Interviewer: The target is a DUF2690 domain-containing protein from Streptomyces, with this sequence: MATGLLAGMLIGAPASQGEPLTRGSLTKCSGFECRNKDSQRMECHIGVWTAAAAKVDGVHLELRYSPRCGAAWARITEGQVGDTARVEGPHNHSAARSITYDRDTYSPMVEAPYPAAARACVVLKDGGKEVCTPQGGASPLPAAVTDESKP

The starting minibinder is: MRRRIRAAIARLDDPASRARARALLRAAADGRVSIRRYNGNGDGELTLRATDPSGNFLQSVVLDLRQ

A model of the two together, with the target as the first chain:
């Protein structure tokens, strides 16, 4: 290894002076690095939005997308113990978590770097119904949110 | 209270997240959506959840009010 040349170049260090962002150190993972990790522990949940949603038998399902981490996960609410939140991402990767107490849970993350898409699914307890969202990611806002009328 | 929400939106480090949150507030001010506020599981987290006039879910965003 040309350690002396790399150290002598230290190009990374001088170049980094133009970008050093304290806030950048708050992102603990990006894209692939986020697979199977917890969105709150990785601080991906701040600024997250709901990229897609669905509902089944009163259970609310959201696909949550984190632009700062390039990752997505599924969240379910109004469920019951045994209901499972699952997220499916690119390269056939998925992650899931079941409600074990209360009425909600969220899955671990899958990678979803722009422009990749993911989708969320809920599987109701005891081999029950399965419903999935449409695919989503860094998609446009719904028209009702963006404008009083169509653009 | 509304001022705290606007400040939290400005602190988001991602431009897309800021734009979406601001668009939600504009749509609510124009009467195009209704917004409800939910405390998150963590202290200082706030979820803004928007529905259309029929009560159908449209969008949500998570803000950090701890600053």
């Amino acid at each position: 290894m040309a350690t002396g040349l790399l150290a002598g170049m230290l190009i990374g260090a001088p170049a980094s002076q133009g970008e050093p962002l304290t806030r950048g150190s708050l992102t603990k993972c990006s894209g692939f690095e986020c697979r199977n990790k917890d969105s709150q522990r990785m601080e991906c949940h701040i600024g997250v939005w709901t990229a897609a949603a669905a509902k089944v038998d009163g259970v609310h399902l959201e696909l949550r997308y984190s632009p700062r981490c390039g990752a997505a996960w599924a969240r379910i609410t109004e469920g019951q113990v045994g209901d499972t939140a699952r997220v499916e991402g690119p390269h056939n990767h998925s992650a899931a978590r079941s409600i074990t107490y209360d009425r909600d849970t969220y899955s671990p993350m899958v990678e979803a770097p722009y422009p990749a898409a993911a989708r969320a699914c809920v599987v109701l307890k005891d081999g029950g119904k399965e419903v999935c969202t449409p695919q989503g990611g860094a998609s446009p806002l719904p028209a009702a949110v963006t404008d009083e009328s169509k653009p | 209270m509304r001022r705290r929400i606007r400040a939290a939106i400005a602190r988001l480090d991602d431009p897309a997240s800021r734009a979406r949150a601001r668009a939600l507030l504009r749509a609510a001010a124009d009467g195009r959506v209704s917004i409800r506020r939910y405390n998150g599981n963590g202290d200082g987290e706030l979820t803004l959840r928007a529905t259309d006039p029929s009560g159908n879910f449209l969008q949500s965003v998570v803000l950090d009010l701890r600053q």

Designer: All structures here are computer models, and every effect on binding is predicted from those modelled interfaces rather than measured.

Interviewer: What happens with L to M at position 58, in the binder's third strand?

Designer: It is expected to be a weaker binder. L58 only grazes the target's P142, A144 and V145, and the variant cannot be placed reliably on the target. Branched leucine may fit here better than flexible methionine.

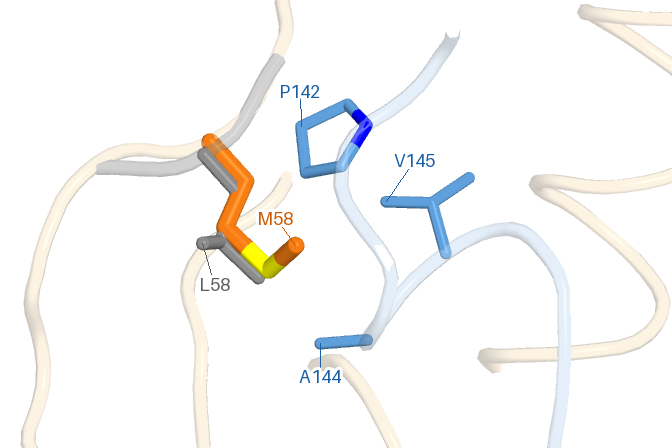
L to M at position 58 on the earlier pose, with the old side chain gray, the new one orange and target P142, A144 and V145 blue. Each close-up shows one of several predicted models, with close polar atoms joined by dashes; some don't hold up in repeat predictions, and the text doesn't count them.

Interviewer: And L to Y at position 12, in a loop, with A to L at position 16, in the second helix?

Designer: That variant is also expected to bind more weakly. L12 rests against the target's G47, while A16 has no consistent partner. Both replacements add bulk, but without a dependable pose I cannot blame either.

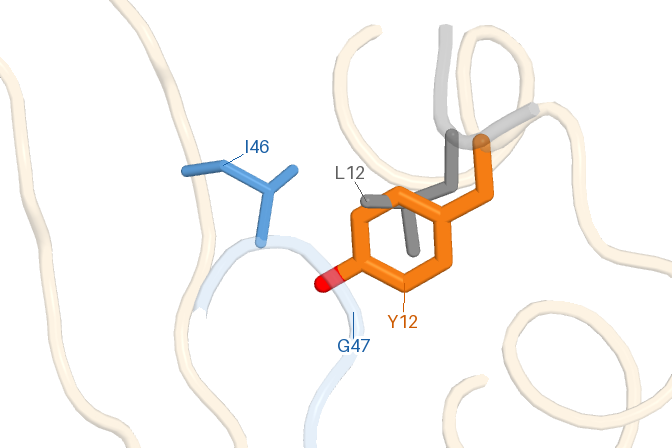
L to Y at position 12, with target I46 and G47.

Interviewer: What about L to F at position 24, in that helix, and E to R at position 45, in the second strand?

Designer: A weaker binder is expected. L24 leans on the target's V145, and E45 hydrogen-bonds to its H45. The variant's placement is uncertain; either the larger ring or the reversed charge could disturb those contacts.

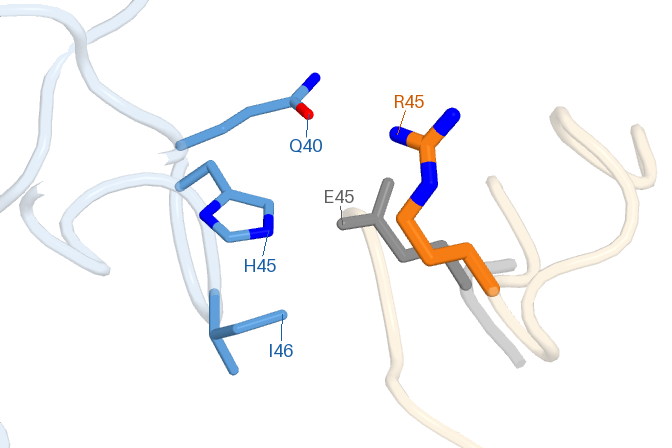
E to R at position 45 on the earlier pose, with target Q40, H45 and I46.

Interviewer: Suppose we take L to D at position 24, with V to I at position 61 in the third strand?

Designer: The expectation is weaker binding, with no trustworthy pose. Aspartate puts a charge where leucine meets the target's nonpolar V145, plausibly a poor match. But isoleucine also enlarges a side chain that brushes the target's G47 and V48.

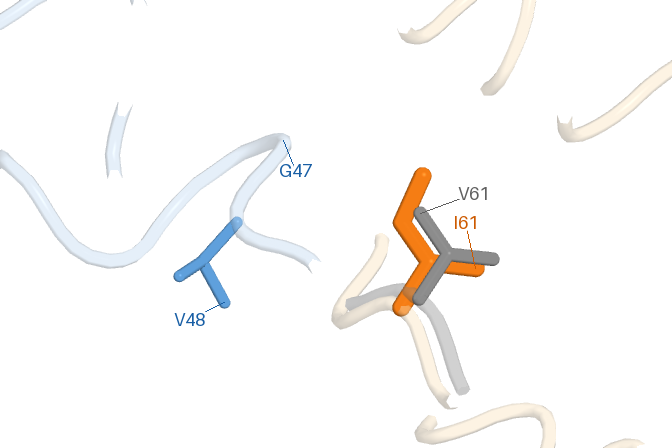
V to I at position 61 on the earlier pose, with target G47 and V48.

Interviewer: How do two loop mutations fare, D to Y at position 14 and R to Y at position 32?

Designer: This is expected to bind about as well as the starting design, which remains the current lead. Y14 keeps the contact with target P67 and adds R68. Y32 finds no lasting partner, whereas R32 hydrogen-bonds to the target backbone at A144, V145 and D147. The pose shifts, separating binder R20 from S139 and L141, and binder L24 from V145. Gains and losses may cancel.

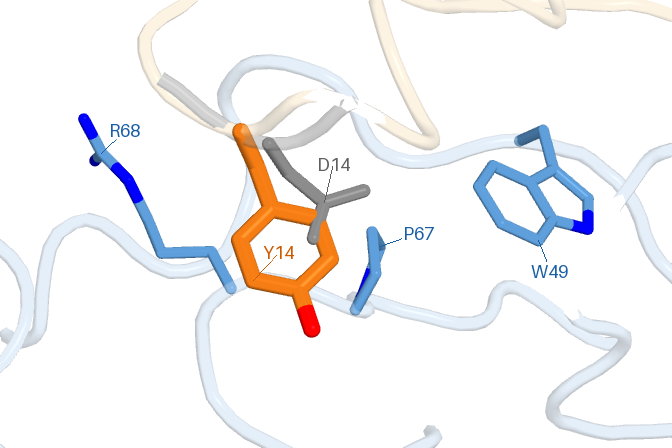
D to Y at position 14, with target W49, P67 and R68.

Interviewer: And A to L at position 16 with L to F at position 25, both in the second helix?

Designer: Little change in binding is expected, so neither is kept. Neither original residue consistently touches the target, which may explain the tolerance, although the variant's pose is doubtful.

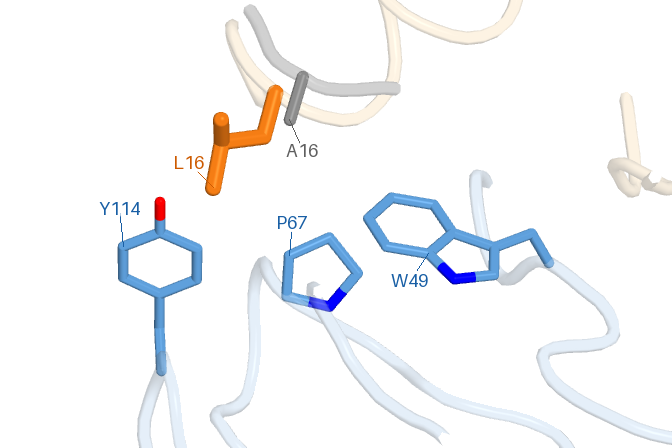
A to L at position 16, with target W49, P67 and Y114.

Interviewer: What does S to N at position 60 do, in the third strand?

Designer: It is expected to make a weaker binder. S60 hydrogen-bonds to the target's T50 and E62. Asparagine is polar too, but its longer amide may not reproduce that geometry, and no clear pose emerges.

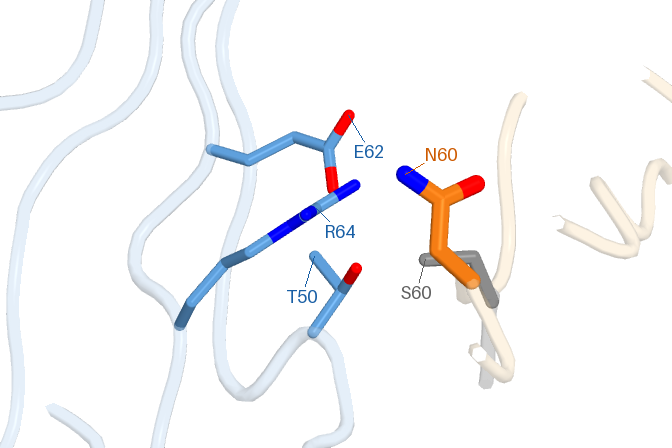
S to N at position 60 on the earlier pose, with target T50, E62 and R64.

Interviewer: What about R to Y at position 32 alone?

Designer: Here a weaker binder is expected, with an unreliable pose. Tyrosine cannot offer the target backbone the spread of hydrogen-bond donors that arginine does. This suggests that Y14 compensates in the earlier pair.

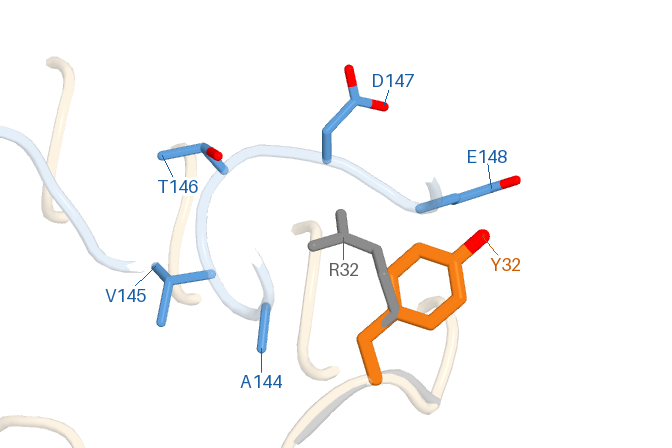
R to Y at position 32 on the earlier pose, with target A144 through E148.

Interviewer: And S to T at position 17, in the second helix, with S to N at position 60?

Designer: The pair is expected to bind more weakly. S17 hydrogen-bonds to the backbone of target G47. Threonine retains a hydroxyl, but the pose is unresolved, and N60 is already unfavorable alone, so threonine's effect is unknown.

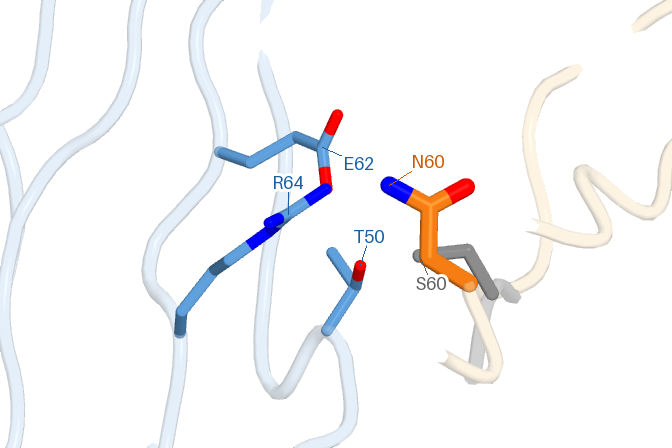
S to N at position 60 on the earlier pose, with target T50, E62 and R64.

Interviewer: How about S to L at position 17 and D to E at position 30, in the same helix?

Designer: Expect a weaker binder, again without a convincing pose. Leucine removes the hydroxyl and may crowd the target's G47. D30 sits near the target's E148, and glutamate preserves that like-charge pairing.

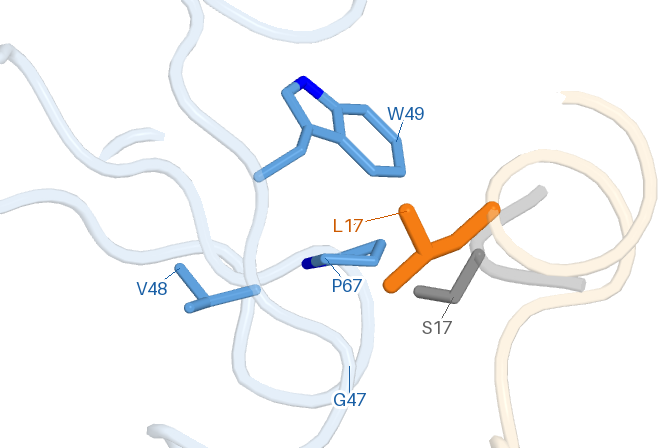
S to L at position 17 on the earlier pose, with target G47, V48, W49 and P67.

Interviewer: What comes of N to R at position 41, in a loop, with S to I at position 60?

Designer: This variant is expected to be a weaker binder, and its placement is unclear. N41 has no regular target contact. Isoleucine's side chain cannot make serine's hydrogen bonds to target T50 and E62, so I suspect it, though it is not isolated.

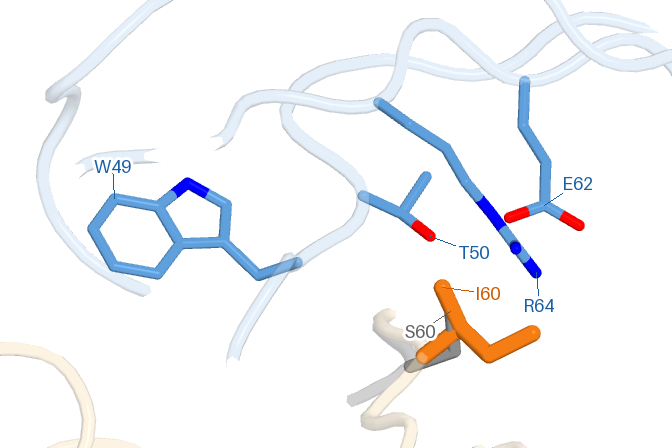
S to I at position 60 on the earlier pose, with target W49, T50, E62 and R64.

Interviewer: And S to A at position 17 with S to D at position 60?

Designer: That is expected to be a much stronger binder, and it becomes the current lead. A17 still sits against target G47, without the hydrogen bond. D60 hydrogen-bonds to both side chain and backbone of target T50 and forms a salt bridge with R64, despite the like charge of nearby E62. Neither serine, asparagine nor isoleucine can supply that salt bridge, making it a plausible cause, though both mutations arrive together. Elsewhere, binder V62 gains target I46, F57 loses A53, and R49 approaches the similarly charged R75.

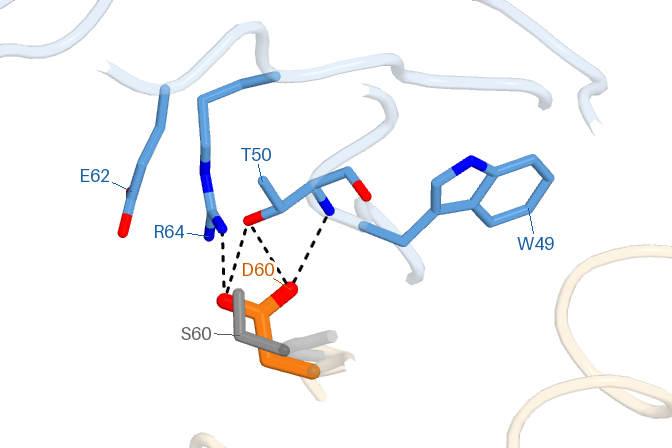
S to D at position 60, with target W49, T50, E62 and R64.

Interviewer: From there, what about A to S at position 17 and D to E at position 30?

Designer: A stronger binder is expected, and both carry forward into the current lead. S17 regains its hydrogen bond to the target's G47 backbone, while position 30 has no stable contact before or after. Binder D14, L58 and Q59 also pick up target R68, V145 and W49, respectively. The restored bond is the likelier explanation, and it suggests the previous gain comes from D60.

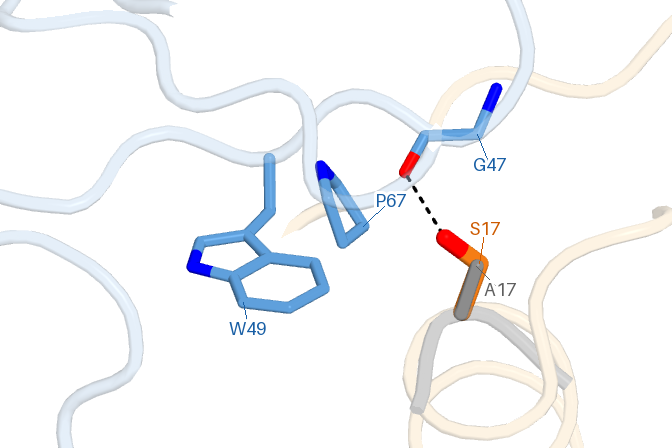
A to S at position 17, with target G47, W49 and P67.

Interviewer: What about R to S at position 11, in the first helix, with R to P at position 20, in the second?

Designer: It is expected to be a far weaker binder. R11 has no settled partner, but R20 lies along the target's W49 and L141 and hydrogen-bonds to the S139 backbone. No credible pose remains. Proline lacks that reach and tends to break helices, so it is the likelier cause.

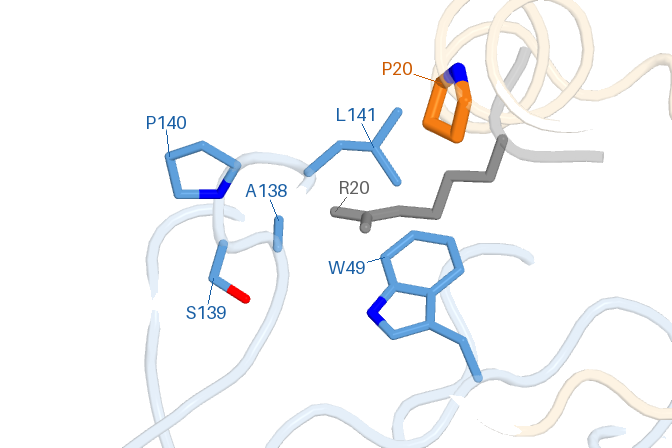
R to P at position 20 on the earlier pose, with target W49 and A138 through L141.

Interviewer: And F to V at position 57, in the loop before the third strand?

Designer: This single mutation is expected to give a much weaker binder. F57 lies against the target's T50, and the variant has no dependable placement. Valine is also hydrophobic, so the ring's size or shape probably matters.

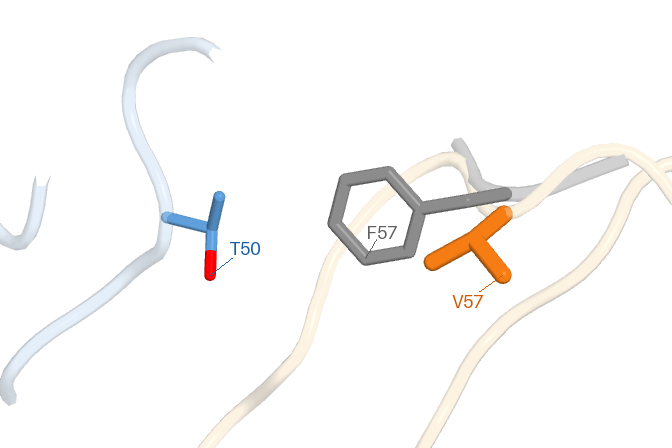
F to V at position 57 on the earlier pose, with target T50.

Interviewer: What does Q to A at position 59 do, in the third strand?

Designer: A much stronger binder is expected, and it becomes the current lead. Q59 presses against the target's W49 and L141, whereas A59 only skims L141, P142 and V145. Binder R20 and E45 lose their hydrogen bonds to target S139 and H45. The contacts do not explain the gain; perhaps alanine relieves crowding or avoids burying a polar amide among nonpolar residues.

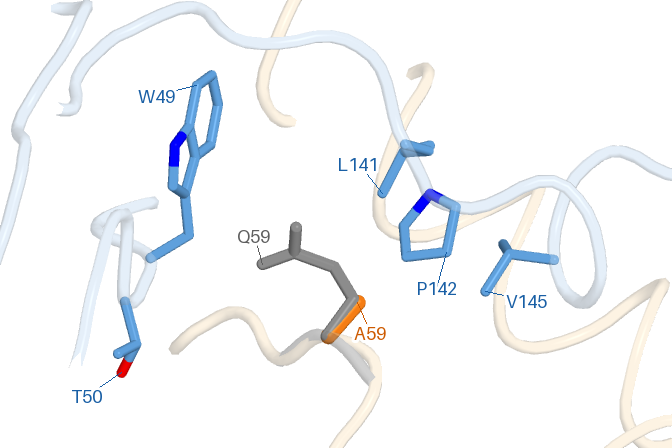
Q to A at position 59, with target W49, T50, L141, P142 and V145.

Interviewer: Which design is best overall?

Designer: That one, with E30, A59 and D60. It has a confidently modelled interface and is expected to be a far stronger binder than the start. Its sequence is: MRRRIRAAIARLDDPASRARARALLRAAAEGRVSIRRYNGNGDGELTLRATDPSGNFLADVVLDLRQ

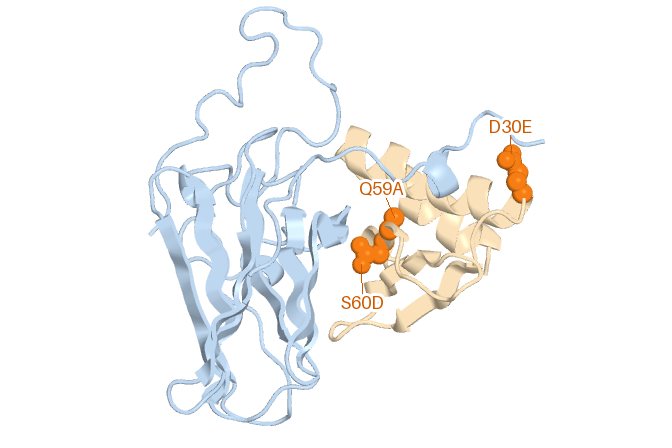
The final complex, with the target pale blue, the binder pale orange and side chains that differ from the start as orange spheres.

Interviewer: So what does this target want from a binder?

Designer: The predictions favor a strand that pairs with the target's own, through backbone hydrogen bonds from binder V62 to G47 and V48. Along it, they favor aspartate at 60 for target T50 and R64, small alanine at 59 and leucine at 58, with phenylalanine at 57 covering T50.

On the binder's second helix, they favor serine at 17 against target G47, arginine at 20 across W49 and L141, and leucine at 24 on V145, although these preferences come from paired mutations. At the edges, binder R32 bonds to the target backbone at A144 and V145, and D13 pairs with target R68.

They disfavor valine at 57, methionine at 58, asparagine at 60 and tyrosine alone at 32. Less certainly, they argue against isoleucine at 60, leucine at 17, proline at 20, and aspartate or phenylalanine at 24.